# Designing a minibinder for Protein S100

The target is Protein S100 from Galeoidea.

Target sequence: MCSKLTDLETCMQTMMAVFHKYACKDKDDKVFTLSNPELKELLSKELSGFVKGAADAEAVNKIMKKLDHDKDGEVNFQEFVVMVSSICIQCNDLLMAHIKQRK

Starting binder sequence: SSKEDEKEMEKMAKKYEKEMKGLSKKEMKELLQKFFVEMMGFILMVMKRNGGDMKRASKLYDIFEKYALKMKKMIKEKN

The predicted pose of the binder on its target:
Amino acid sequence: MCSKLTDLETCMQTMMAVFHKYACKDKDDKVFTLSNPELKELLSKELSGFVKGAADAEAVNKIMKKLDHDKDGEVNFQEFVVMVSSICIQCNDLLMAHIKQRK
Amino acid sequence: SSKEDEKEMEKMAKKYEKEMKGLSKKEMKELLQKFFVEMMGFILMVMKRNGGDMKRASKLYDIFEKYALKMKKMIKEKN
């Protein structure tokens, strides 16, 4: 049977796949999470054009601190989605502001 | 059925694992990316088809996890 996923469902599929590509399981955890090095690799390889300093450890550490709500030093899937969504929103807002100024 | 979905995912995952063994590290990483995309798509399609039956989805995720860990280990051990 051919795929029946809509464009938004395909976005969901890709989001989940990219997360799992870089994430690893903790030794005692039953879910995949992103460590600091794994988040750095994800940002540098997947979002380098949209995240300034994606290869810079200090910049990535600041992003980690903003995302890590439970303060365990790891980024879960929910936090990852919030990050990506925030970047998407920022990009669209900047574009709309530019179009508005062109008149 | 649930058993048919599990059998199909297992079959797909085994095919990926077998194909990995003959590849360079770079090719393994590329194949693993395709594996992640295909497995997440399959799980989402089963969830969509079954009105969000999480029991089926969780069994499929267990199969995905088993093979994902095996394939990531193969990449780490590739010289």

All structures described here, and the effect of every swap, are inferred from computational predictions rather than measured.

## Helix 2 and the far end of helix 3

The first variant, F36W, is computed to be strongly unfavorable relative to the starting design. Phe36, on binder helix 2, rests against Ala17, His20 and Lys21 of a target helix. With tryptophan there, the binder can no longer be placed reliably on the target, which suggests that the double ring is too large for the site. Phe36 stays.

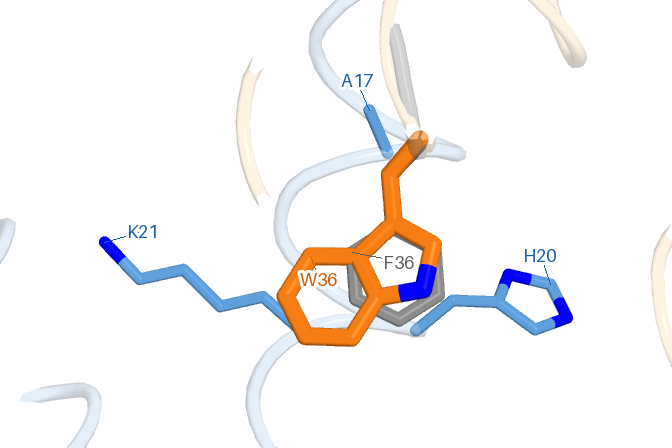
F36W, with the old side chain in gray, the new one in orange and target residues Ala17, His20 and Lys21 in blue. The close-ups each come from a single predicted structure, whose polar contacts are dashed; the description keeps to bonds found in a majority of the models.

The pair K48Q/K72M is also computed to be highly unfavorable. Binder Lys48, on helix 2, forms a salt bridge with target Glu9 and a hydrogen bond to the backbone of target Lys4. Binder Lys72, on helix 3, hydrogen-bonds to the target backbone at His20 and Ala23. Without these two charged groups, no dependable binding arrangement emerges. The loss cannot be divided between the swaps, and neither is kept.

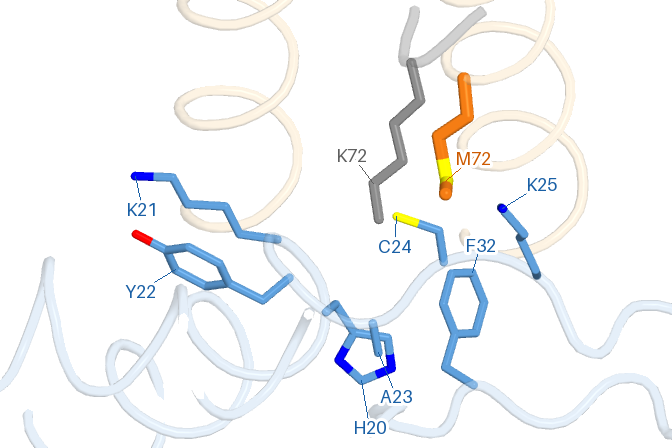
K72M beside target residues His20 through Lys25 and Phe32.

For F36W/M40K, the computed effect is again very unfavorable, and the pair is dropped. Binder Met40 lies one turn beyond Phe36 and covers target Met16 and Ala17, a nonpolar patch that offers a lysine no countercharge. The variant's position on the target is uncertain. However, F36W has that effect alone, so the result says little about Lys40.

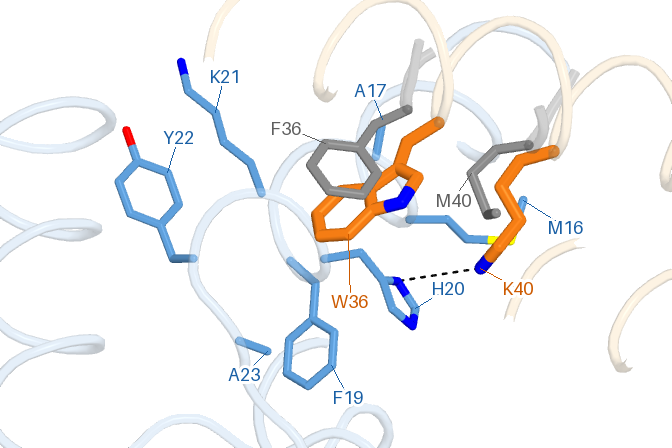
F36W/M40K with nearby target residues, including Met16, Ala17, His20 and Lys21.

V37A/K72L is computed to be unfavorable. Binder Val37, on helix 2, touches target Gln13 and Ala17 and shares a backbone-mediated hydrogen bond with Gln13. Alanine offers less packing surface, while leucine cannot reproduce the side-chain hydrogen bonds of binder Lys72. Either loss could matter, but the modelled complex is too uncertain to show new contacts. The starting design remains the best design so far.

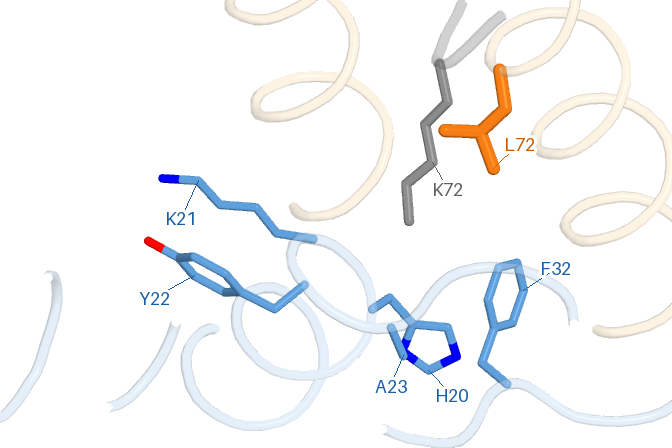
K72L near target His20, Lys21, Tyr22, Ala23 and Phe32.

On its own, K48M is computed to be strongly unfavorable. Methionine keeps much of lysine's length and flexibility, but it can neither pair with target Glu9 nor donate a side-chain hydrogen bond to the backbone of target Lys4. The binder loses its well-defined placement. This points to the charged tip of Lys48 as an anchor, and the lysine is retained.

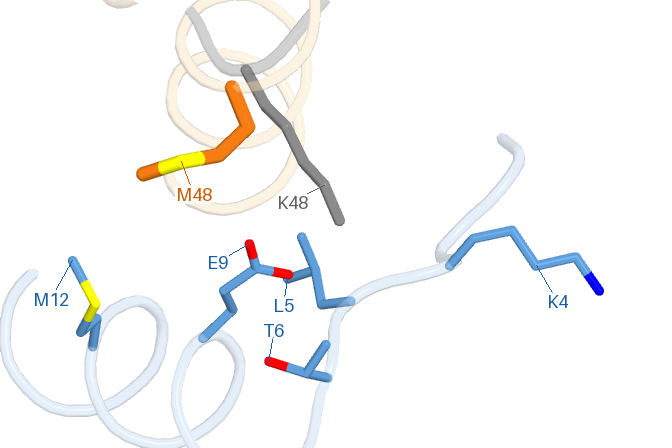
K48M among target Lys4, Leu5, Thr6, Glu9 and Met12.

The computed effect of M45W is roughly neutral. Binder Met45, on helix 2, leans on target Lys4 and Leu5, whereas the tryptophan only grazes Leu5. Since contact shrinks at little cost, this position probably contributes little to the interface. The swap is not carried forward.

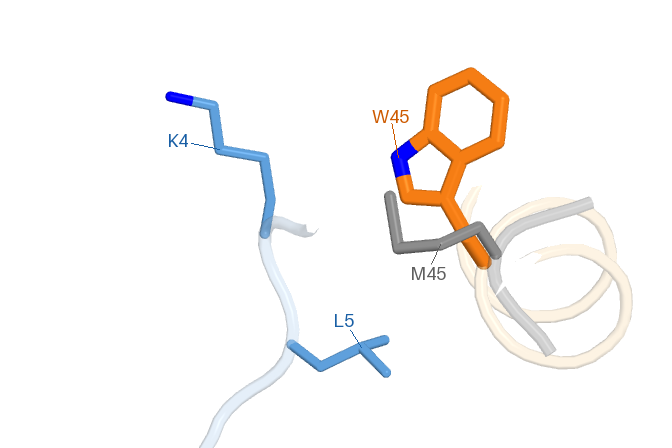
M45W next to target Lys4 and Leu5.

## The target loop and the surface around His20

E65R is computed to be favorable and gives a new best design so far. Binder Glu65, on helix 3, makes a salt bridge with target Lys25 and touches target Phe32. Arginine gives up that bridge but hydrogen-bonds to the target backbone at Lys30 and lies against both Lys30 and Phe32. Binder Ala68 also comes into contact with Phe32. A likely explanation is that the longer side chain engages more of this loop, outweighing the lost charge pair.

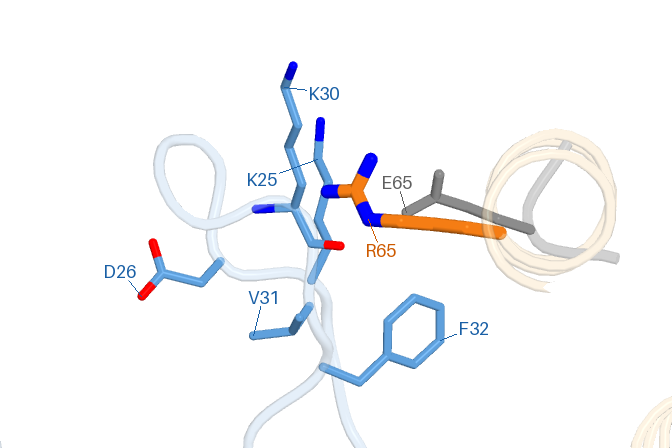
E65R with target Lys25, Asp26, Lys30, Val31 and Phe32.

With Arg65 in place, F36Y is computed to be strongly unfavorable. Tyrosine meets the same target residues as phenylalanine (Ala17, His20 and Lys21), and binder Arg65 even adds a hydrogen bond to the backbone of target Asp29. The contacts therefore do not explain the result. One possibility is that the added hydroxyl makes the ring too long or too polar for the site. The binder keeps Phe36.

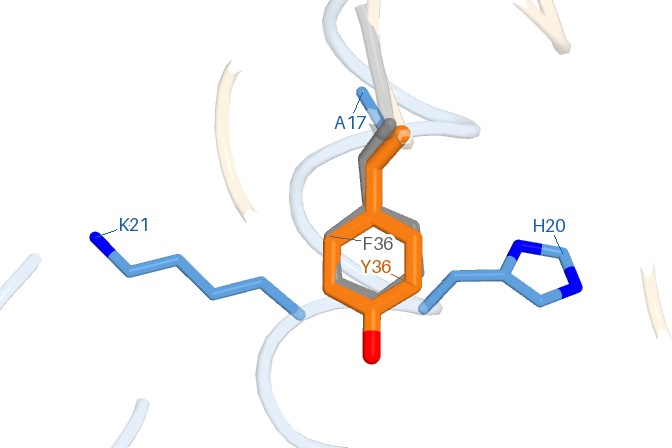
F36Y facing target Ala17, His20 and Lys21.

Y61R comes out as unfavorable in the computation and is set aside. Binder Tyr61, on helix 3, packs against target His20 and hydrogen-bonds to it, while arginine finds no consistent partner. Two neighboring contacts also disappear: binder Arg65 with target Lys30, and binder Ala68 with target Phe32. The ring may help seat helix 3 in a way that a flexible, charged side chain does not.

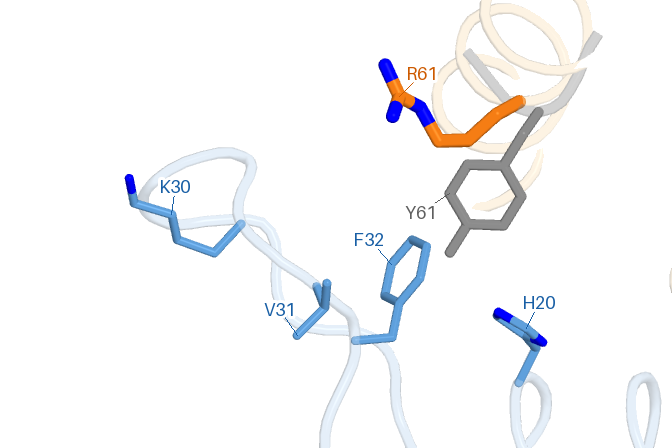
Y61R near target His20, Lys30, Val31 and Phe32.

The double swap Q33W/M40W is computed to be favorable, and both changes join E65R in the best design so far. On helix 2, binder Gln33 hydrogen-bonds to target Lys21, whereas Trp33 spreads over target Ala17, Val18 and Lys21. Binder Trp40 keeps methionine's contact with target Met16 and exchanges Ala17 for His20. Meanwhile, binder Tyr61 lets go of His20, and binder Ala68 leaves target Phe32. Broader nonpolar coverage of the target helix plausibly outweighs those losses, though neither tryptophan can be credited separately.

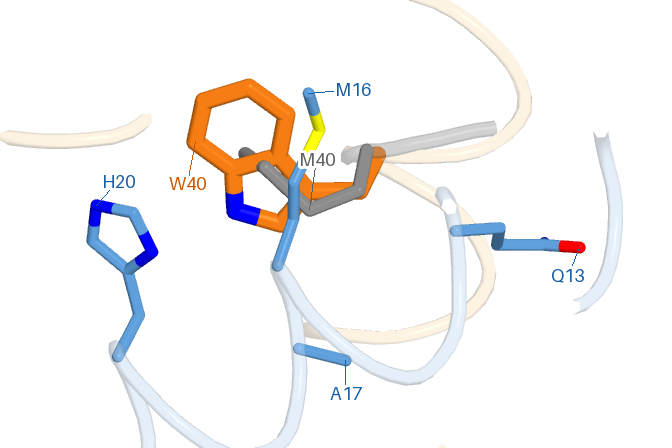
M40W with target Gln13, Met16, Ala17 and His20.

## The helical core and its rim

E8Q/L44R is computed to be very unfavorable. Binder Glu8, on helix 1, has no lasting contact with the target, but Leu44, on helix 2, nestles among target Met12, Gln13 and Met16. The variant yields no trustworthy model of the complex. Putting a charge between two methionines is the likelier cause, although an effect of Gln8 on the binder's fold cannot be excluded. Both swaps are discarded.

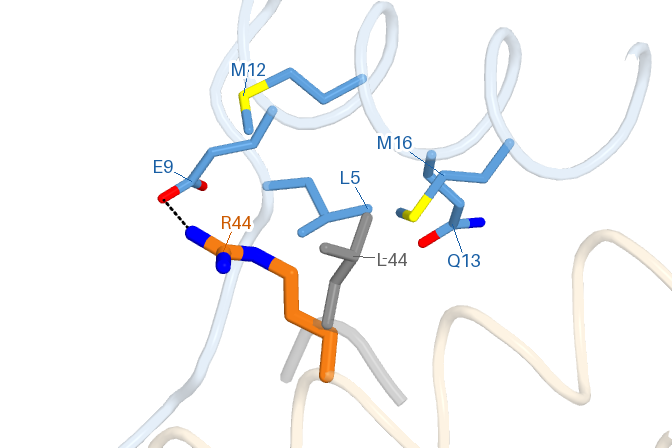
L44R among target Leu5, Glu9, Met12, Gln13 and Met16.

Tested as a single swap, K72L has an unfavorable computed effect. Leucine touches target Cys24 but loses lysine's hydrogen bonds to the target backbone at His20 and Ala23. Other contacts shift too. Binder Phe36 moves from target Ala17 to Cys24, and binder Arg65 gains a hydrogen bond to the backbone of target Lys27. Binder Lys48 loses its bond to target Lys4, and binder Leu69 leaves target Phe32. Lys72, which is retained, may hold the binder in register by engaging the carbonyls exposed where the target helix ends.

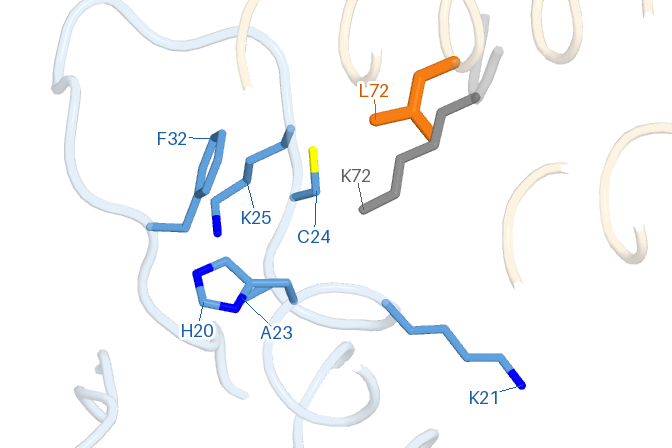
K72L with target His20, Lys21, Ala23, Cys24, Lys25 and Phe32.

The computation finds W33I/R65S strongly unfavorable. Binder Ile33 still reaches target Ala17 and Lys21 but misses Val18. In the best design so far, Arg65 forms a salt bridge with target Asp29, hydrogen-bonds to the backbone of Asp29 and Lys30, and lies against both residues and Phe32. Serine replaces this network with a hydrogen bond to target Lys25. Added contacts, from binder Val37 to target Ala17 and from binder Lys72 to target Lys21, apparently do not compensate. Either shortened side chain could be responsible, and neither is adopted.

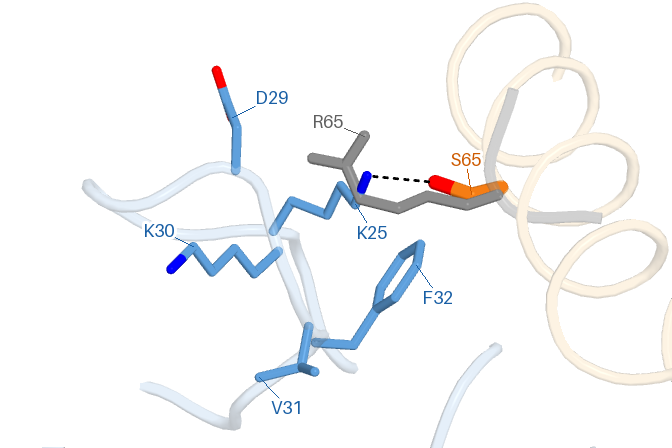
R65S beside target Lys25, Asp29, Lys30, Val31 and Phe32.

G41N is likewise computed to be highly unfavorable. At this helix 2 position, glycine and asparagine both just brush target Leu5 and Gln13, and the only loss is between binder Phe36 and target Ala17. That hardly accounts for so large an effect. Having no side chain, glycine may let the binder and target helices approach closely, and it stays.

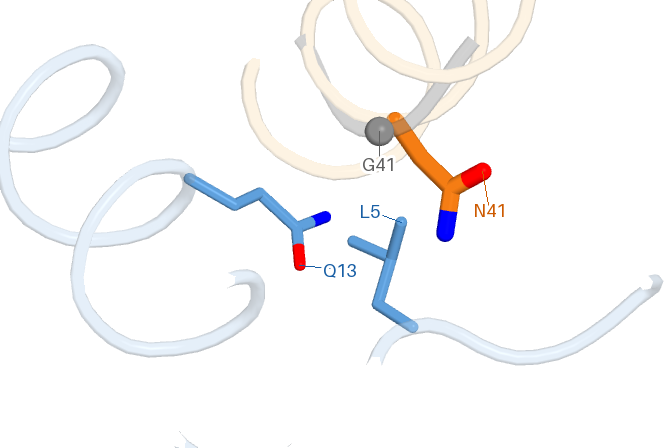
G41N opposite target Leu5 and Gln13.

## Along the target-facing side of helix 2

V37M is computed to make little difference. Methionine preserves the packing and backbone-mediated hydrogen bond with target Gln13 and also reaches target Ala17. Elsewhere, binder Lys29 comes close to target Lys45, which carries the same charge. The added packing and the repulsion may offset each other, or both may be minor. Val37 is kept.

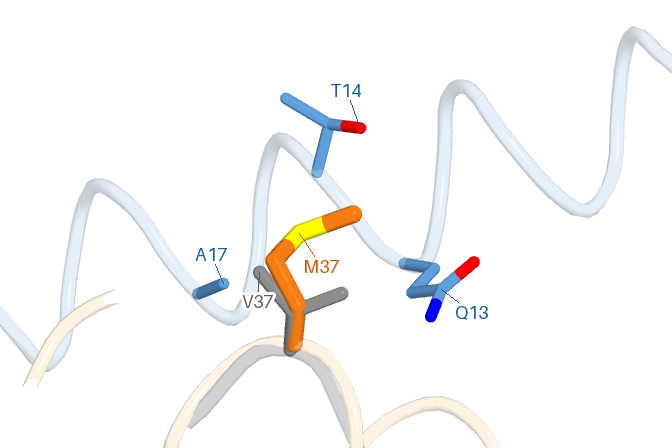
V37M with target Gln13, Thr14 and Ala17.

For F36M, the computed outcome is favorable, and the swap is carried forward. Methionine contacts target Ala17, His20 and Lys21, just as phenylalanine does, so the visible differences lie on helix 3. Binder Phe64 and Lys72 now touch target Phe32, and Lys72 adds a hydrogen bond to the backbone of target Lys21, while binder Arg65 stops packing against target Lys30. Together with the tryptophan and tyrosine variants, this suggests that space at position 36 is tight. A slimmer, flexible side chain may let helix 3 settle against the target.

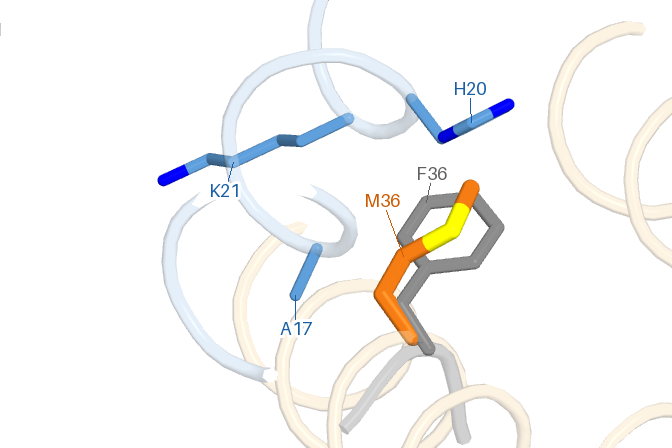
F36M against target Ala17, His20 and Lys21.

R49Q is computed to be about neutral and is not adopted. Neither arginine nor glutamine at this binder position holds a stable contact with the target, which is consistent with the lack of effect. Binder Arg65 regains its packing against target Lys30, without evident benefit.

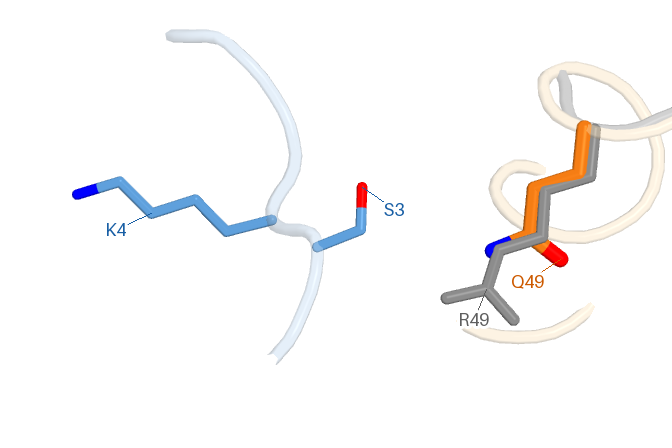
R49Q near target Ser3 and Lys4.

## The resulting design

The best design overall carries Q33W/F36M/M40W/E65R. It is computed to be far more favorable than the starting design, and its interface is predicted with confidence.

Final binder sequence: SSKEDEKEMEKMAKKYEKEMKGLSKKEMKELLWKFMVEMWGFILMVMKRNGGDMKRASKLYDIFRKYALKMKKMIKEKN

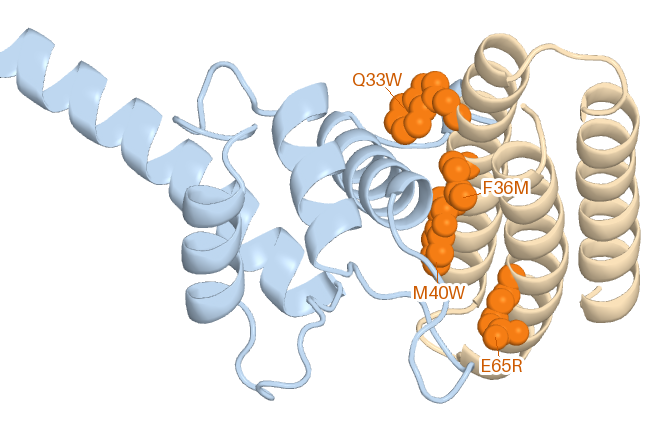
The whole final complex, with the target in pale blue, the binder in pale orange and the side chains that differ from the start as orange spheres.

## What this target wants from a binder

The predictions favor a nonpolar face on binder helix 2, covering the target helix from Met12 to Lys21, with each side chain sized to its site. Position 36 does best with flexible methionine, accepts phenylalanine and fares poorly with tyrosine or tryptophan. Tryptophans at positions 33 and 40 are favored as a pair. Leucine suits position 44, beside the target's methionines, and glycine is much preferred to asparagine at position 41.

Around that face, the predictions favor long, positively charged side chains that can hydrogen-bond to the target backbone. Binder Lys48 reaches target Lys4 and pairs with Glu9. Binder Lys72 engages the end of the target helix at His20, Lys21 and Ala23. Binder Arg65 holds the target loop at Asp29 and joins binder Phe64, Leu69 and Lys72 around target Phe32.

The swaps tried at binder positions 45 and 49, and methionine at 37, make little predicted difference. The changes to avoid are nonpolar replacements for Lys48 or Lys72, larger rings at 36, asparagine at 41 and arginine at 61. A charge at 44 and shorter side chains at 33 and 65 also look risky, though that evidence comes only from paired swaps.